Mutating a minibinder against a DUF3368 domain protein

The binder covered a mostly helical surface of the target, a DUF3368 domain-containing protein from Bacteroidota. That surface had a hydrophobic centre and charged edges.

Target sequence: MIIVSDTSVITNLYQIGQLDILEELFSEIVIPQGVYEELEKLPEQKMQIDAINWITIRKIKDEARYFQLRKTLDRGESESIVLAIELRADALLIDEKKGRKIARESGVEVPGLLGVLWKQKLKA

Starting binder, 85 residues: NQEEEIAEAINSLLDSLQDELEEMAEEISSEKSFMIAYEIIKILIRRMFRQARKVITKRRLDRLHRRFQRILRNFERKMRRKLNQ

The binder's first two helices and their connecting loop lay over the target's Leu114 and Trp118, with Arg100 and Arg104 on one flank and Gln18, Asp20 and Glu24 on another. All structures and outcomes here were computed, so experiments might disagree. Each trial mutated the parent, meaning the best binder so far, and was compared with it.

Trial 1, Glu23→Asp + Ile36→Val, left predicted binding about the same. In the first helix, Asp23 kept the salt bridges to the target's Arg100 and Arg104. In the second, Val36 still packed on target Trp118 and Lys121 and added Leu122. Both shorter side chains seemed adequate, but the parent stayed.

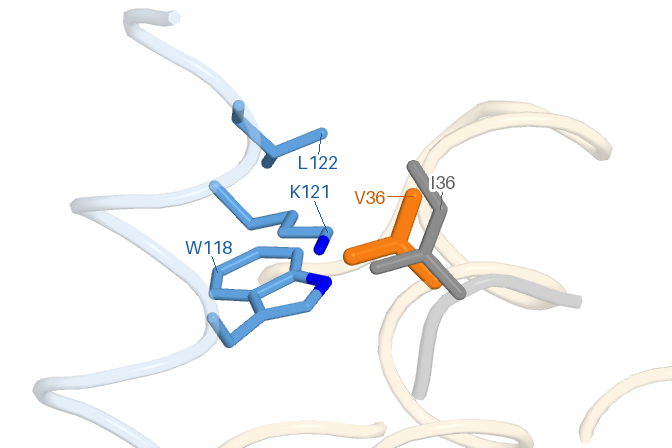
Ile36→Val beside target Trp118, Lys121 and Leu122, with the old side chain gray, the new one orange and target residues blue. Dashes in these pictures mark polar contacts in a single prediction; the text goes by what most predictions agree on, which may be fewer bonds.

Trial 2, Glu20→Gln, made predicted binding stronger and became the parent. This first-helix residue still packed on target Gly112 and Leu114, but its hydrogen bonds moved from the backbone of Gly112 and Gly115 to that of Leu113 and Leu114. A neutral amide can both donate and accept hydrogen bonds, and probably costs less to bury than a carboxylate.

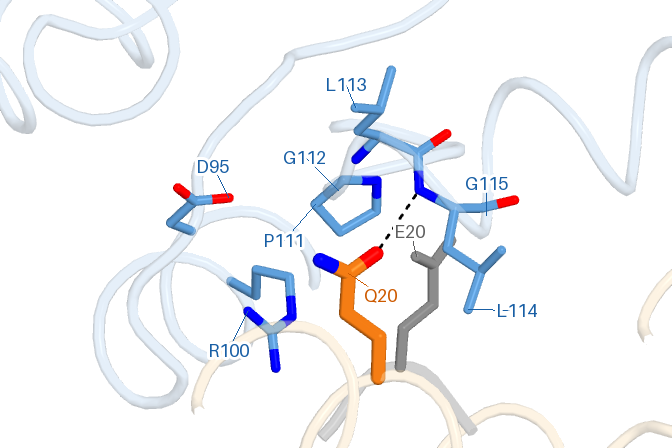
Glu20→Gln with the target stretch from Pro111 to Gly115.

In trial 3, Ile40→Leu + Arg47→Trp, predicted binding was weaker. Both sit in the second helix. Leu40 lost isoleucine's contact with target Leu114, as did binder Gln20. Trp47 still packed on target Gln18 and Ile21 but could not replace arginine's salt bridges to Asp20 and Glu24. Either mutation could have been responsible, and both were dropped.

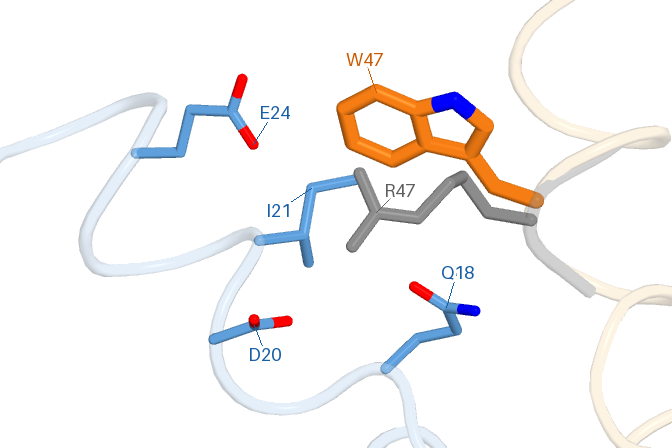
Arg47→Trp near target Gln18, Asp20, Ile21 and Glu24.

Trial 4, Ala37→Leu, made little difference to predicted binding and was not kept. In the second helix, alanine had only grazed target Trp118, whereas leucine packed against both it and Leu114. There was apparently room for more bulk, but no reward.

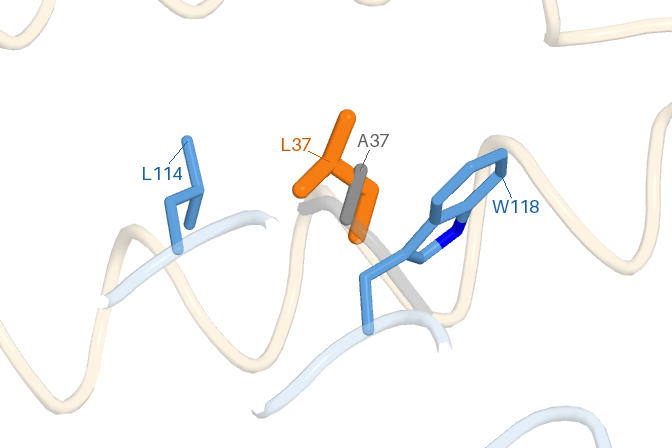
Ala37→Leu next to target Leu114 and Trp118.

With Ser29→Asp in trial 5, predicted binding was stronger, and the mutation was carried forward. Neither residue at this loop position touched the target consistently, so contacts do not explain the gain. Aspartate may have steadied the turn between the helices.

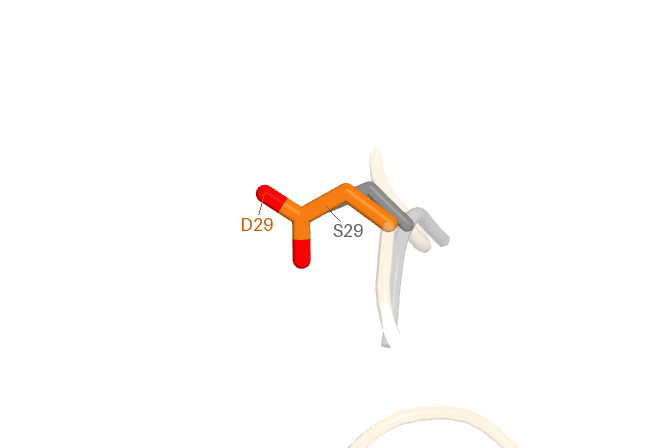
Ser29→Asp, with no target residue close enough to draw.

Trial 6, Ile28→Pro, gave much weaker predicted binding and was discarded. Isoleucine had packed on target Trp118 from the loop, and the variant could not be placed reliably. Proline restricts the backbone and lacks an amide hydrogen, so it may have distorted the turn besides removing that packing.

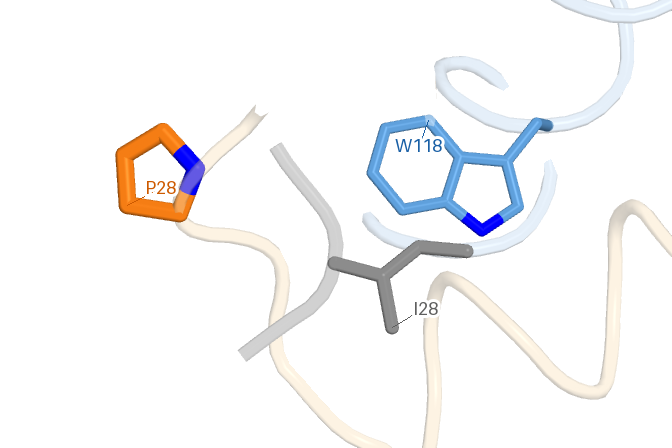
Ile28→Pro beside target Trp118, with the variant laid onto the parent's pose.

Trial 7 combined Glu5→Tyr + Ala9→Ile + Arg47→Lys, and predicted binding was far weaker. Early in the first helix, Tyr5 reached target Leu42, while Ile9 kept Gln15 but lost Asn12. Lys47 retained only packing on target Gln18, losing the hydrogen bond there, the Ile21 contact and the Glu24 salt bridge. Positive charge alone did not preserve arginine's contacts, though the blame cannot be divided among the three. The parent stayed.

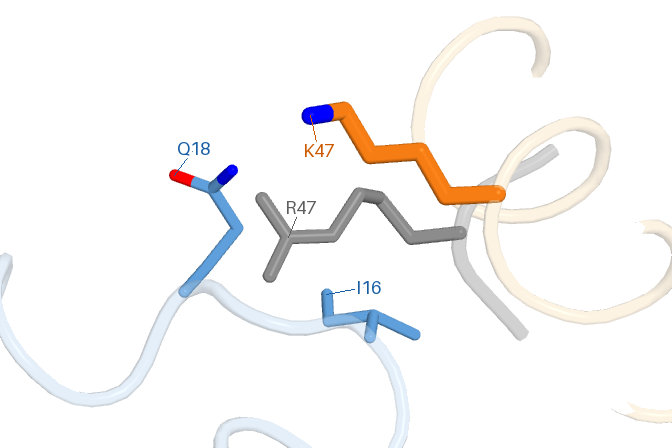
Arg47→Lys near target Ile16 and Gln18, with the old binder laid onto the new pose.

Predicted binding held steady in trial 8, Ile36→Thr, which was not kept. Threonine packed on the same target residues, Trp118, Lys121 and Leu122. As with valine earlier, a smaller branched side chain seemed sufficient, even a polar one.

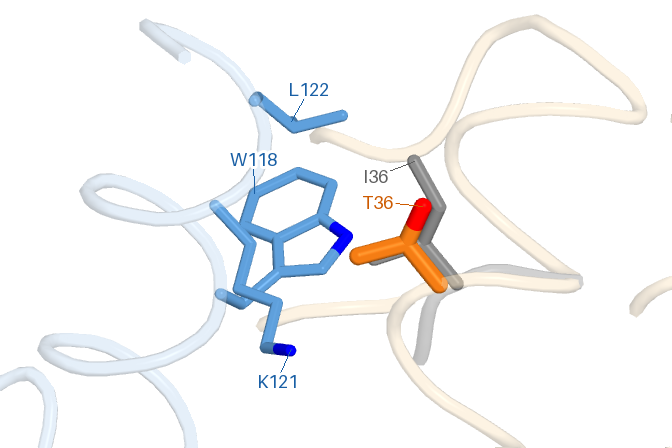
Ile36→Thr against target Trp118, Lys121 and Leu122.

Trial 9, Glu5→Ala + Leu17→Arg, was predicted to bind much more weakly and was dropped. These first-helix residues had only brushed target Gln15 and Leu114, respectively, yet the variant had no dependable pose. Putting a charge beside the hydrophobic centre is the likelier cause, although it was not tested alone.

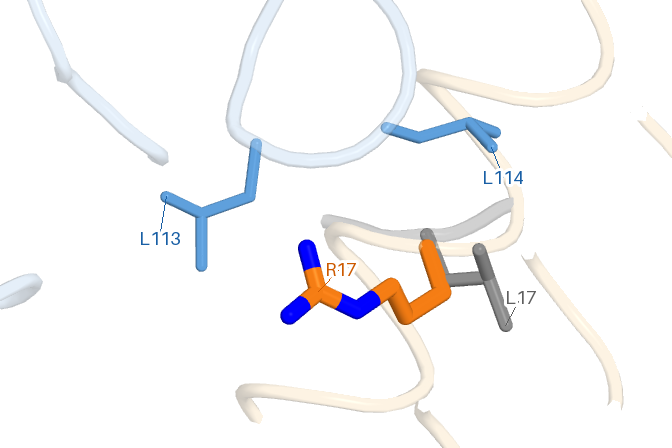
Leu17→Arg near target Leu113 and Leu114, with the variant laid onto the parent's pose.

For trial 10, Glu5→His + Arg47→Tyr + Arg50→Leu, predicted binding came out weaker, leaving the parent in place. His5 packed on target Gln15, and position 50, in the second helix, remained barely in reach of Gln18. Tyr47 kept its packing but offered target Glu24 a hydrogen bond in place of a salt bridge, plausibly a poorer match for an acid. Binder Leu44 also lost target Leu114.

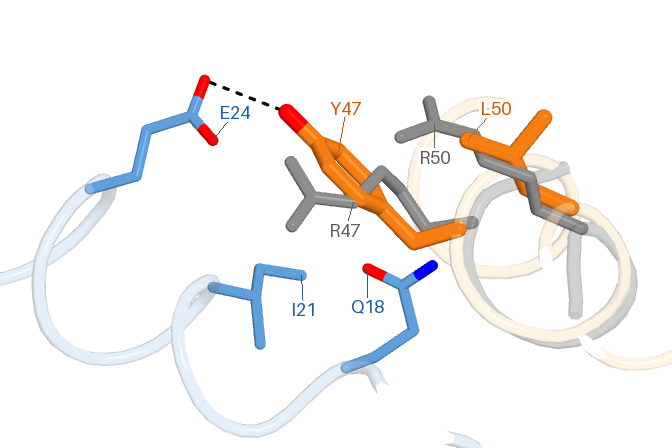
Arg47→Tyr and Arg50→Leu with target Gln18, Ile21 and Glu24.

Trial 11, Leu21→Met + Glu23→Ser, left predicted binding essentially unchanged and was not kept. In the first helix, Met21 packed on target Leu114 as leucine had. Ser23 gave up the salt bridges to target Arg100 and Arg104, while binder Asp19 picked up Arg100. The lost pairs may have been worth little, or been compensated.

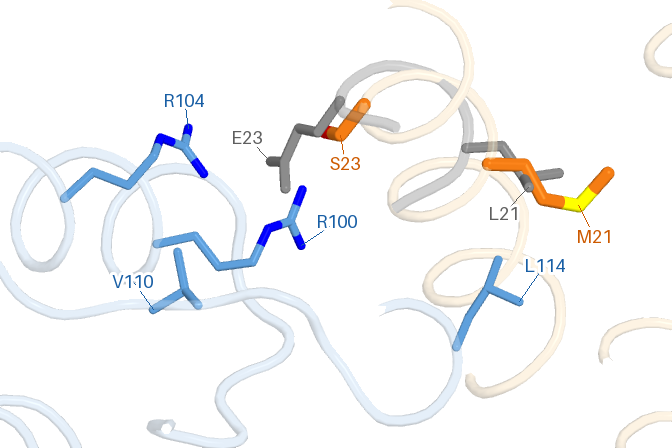
Glu23→Ser and Leu21→Met with target Arg100, Arg104 and Leu114.

After Met24→Phe in trial 12, predicted binding was much weaker, and the parent stayed. Near the end of the first helix, methionine had packed on target Leu114 and Trp118. Phenylalanine kept Trp118 but traded Leu114 for Gly115, and binder Ile40 lost Leu114 too. The rigid ring probably fitted this space poorly.

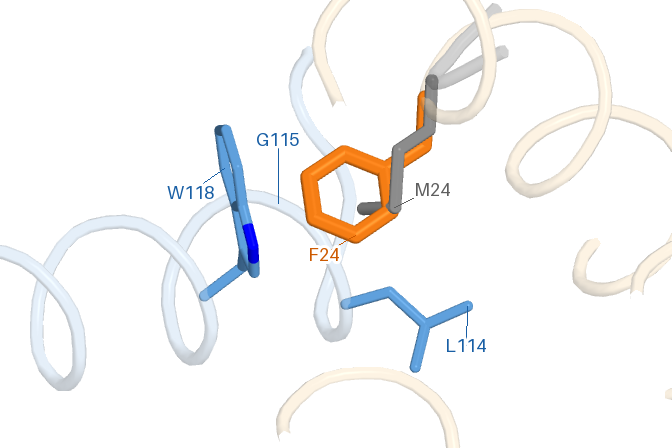
Met24→Phe among target Leu114, Gly115 and Trp118.

Trial 13, Ser12→Asn + Met24→Leu + Lys54→Arg, produced stronger predicted binding and a new parent. In the first helix, serine had hardly reached the target's Asn12, whereas the binder's new asparagine packed on it and hydrogen bonded to it. Leu24 preserved the packing on target Leu114 and Trp118, and position 54 in the second helix still made no lasting contact. The amide pairing may have helped, but no mutation was isolated.

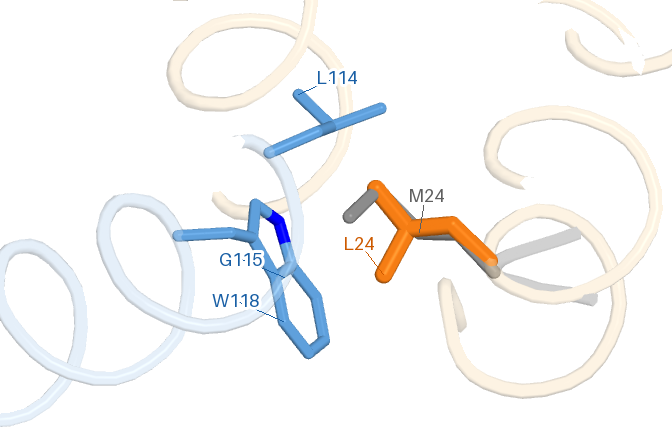
Met24→Leu among target Leu114, Gly115 and Trp118.

Trial 14 was Leu24→Asp, and predicted binding became far weaker. With leucine's packing on target Leu114 and Trp118 removed, no convincing pose emerged. A short, charged side chain presumably could neither fill that hydrophobic space nor tolerate burial. Leucine stayed.

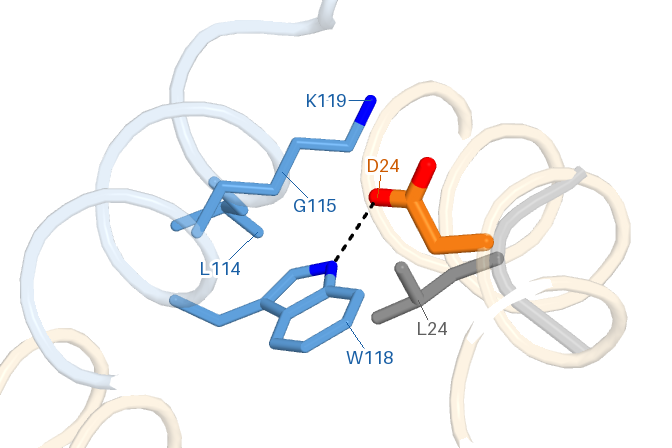
Leu24→Asp with target Leu114, Gly115, Trp118 and Lys119.

Gln20→Leu, in trial 15, led to much weaker predicted binding and was rejected. Glutamine had hydrogen bonded to the backbone of target Leu114, which leucine's side chain cannot do. The binder took a different pose, with Leu20 on target Leu113 and Val116. This suggests that a polar group here helped fix the binder's position.

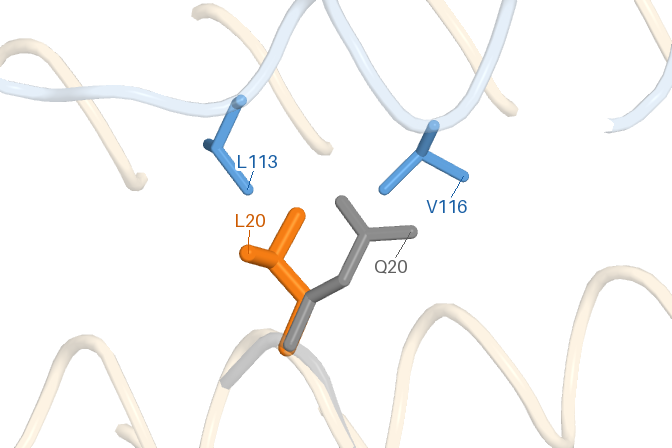
Gln20→Leu near target Leu113 and Val116, with the old binder laid onto the new pose.

Trial 16, Ser16→Ala + Asp19→Glu + Arg50→Phe, had no clear effect on predicted binding and was not kept. In the first helix, Ala16 packed on target Asp95 as serine had, and the longer Glu19 made firmer contact with Lys97. Phe50, like arginine, only skimmed target Gln18. These positions seemed permissive.

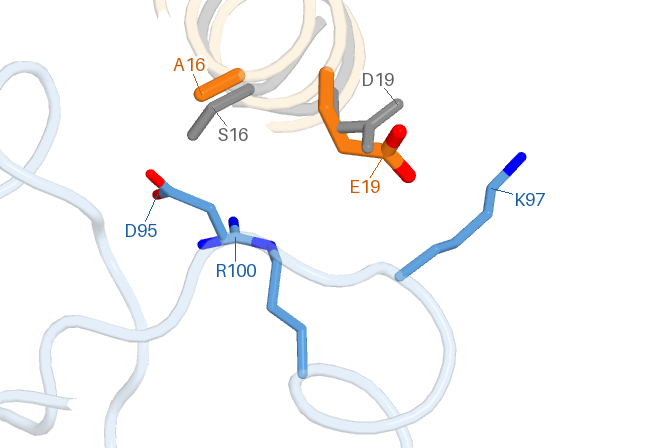
Asp19→Glu and Ser16→Ala near target Asp95, Lys97 and Arg100.

In trial 17, Leu17→Tyr + Ile40→Val, predicted binding was stronger, and both were carried forward. Tyr17 only lightly touched target Leu113 and Leu114. Val40 lost target Trp118 but kept Leu114, Leu117 and Lys121, while binder Ile41 gained Leu114 and Leu44 gained Leu113. The pair may have let the second helix settle more snugly, though neither can be credited alone.

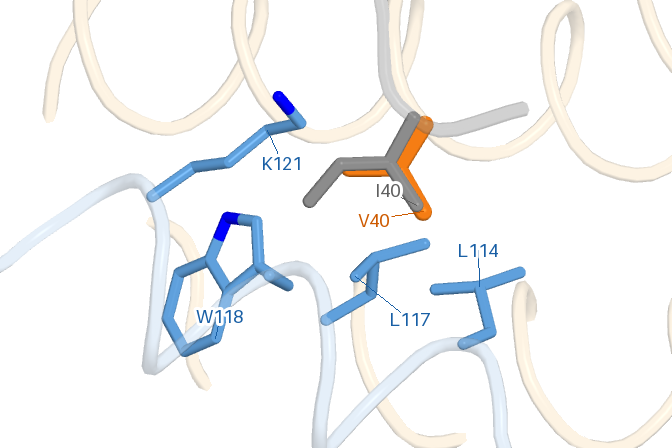
Ile40→Val with target Leu114, Leu117, Trp118 and Lys121.

Trial 18, Glu5→Arg, left predicted binding about level and was not kept. Arginine packed on target Gln15, which glutamate had scarcely touched. Tolerance of a charge reversal suggests that this position contributed little.

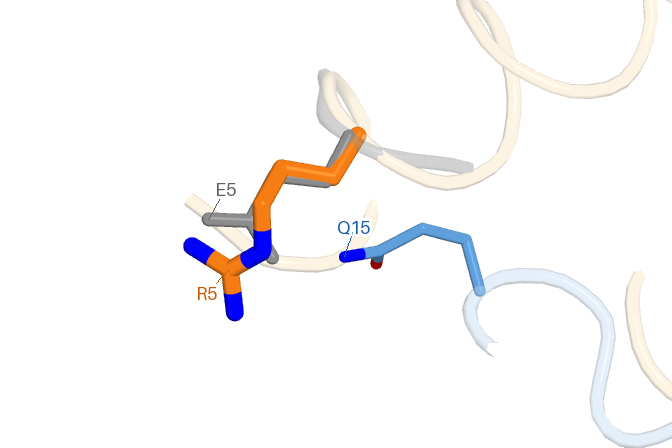
Glu5→Arg beside target Gln15.

The best design came from trial 17 and carried Ser12→Asn + Leu17→Tyr + Glu20→Gln + Met24→Leu + Ser29→Asp + Ile40→Val + Lys54→Arg. Its predicted binding was far stronger than the starting binder's, with a confidently modelled interface.

Final binder: NQEEEIAEAINNLLDSYQDQLEELAEEIDSEKSFMIAYEVIKILIRRMFRQARRVITKRRLDRLHRRFQRILRNFERKMRRKLNQ

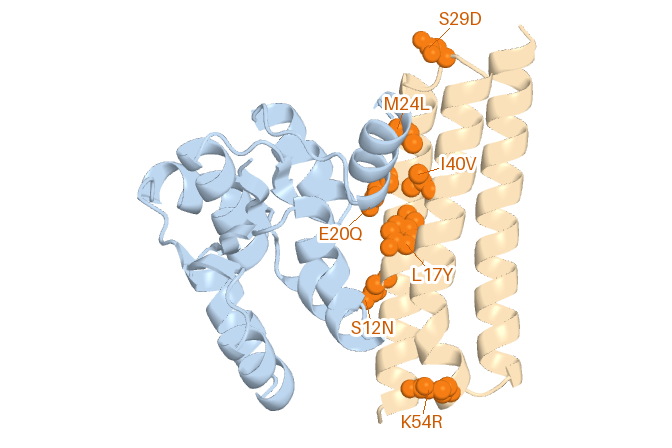
The final complex, with the target pale blue, the binder pale orange and side chains that differ from the start as orange spheres.

The predictions favored covering the target's Leu114, Leu117 and Trp118 with aliphatic side chains at binder positions 21, 24, 28, 40, 41 and 44. Position 24 suited leucine or methionine, and position 20 suited glutamine, hydrogen bonding to the target backbone. Aspartate was favored at loop position 29. Arg47, facing the target's Gln18, Asp20 and Glu24, looked worth keeping, although it was only ever replaced alongside other mutations. Asn12, Tyr17 and Val40 in the binder likewise had support only in combination, while positions 5, 23, 36 and 37 appeared tolerant.

The predictions argued against phenylalanine or aspartate at 24, leucine at 20, proline at 28 and, less certainly, arginine at 17. Overall, they favored a close fit over the hydrophobic centre, held in place by polar contacts, and extra bulk was no guarantee of a gain.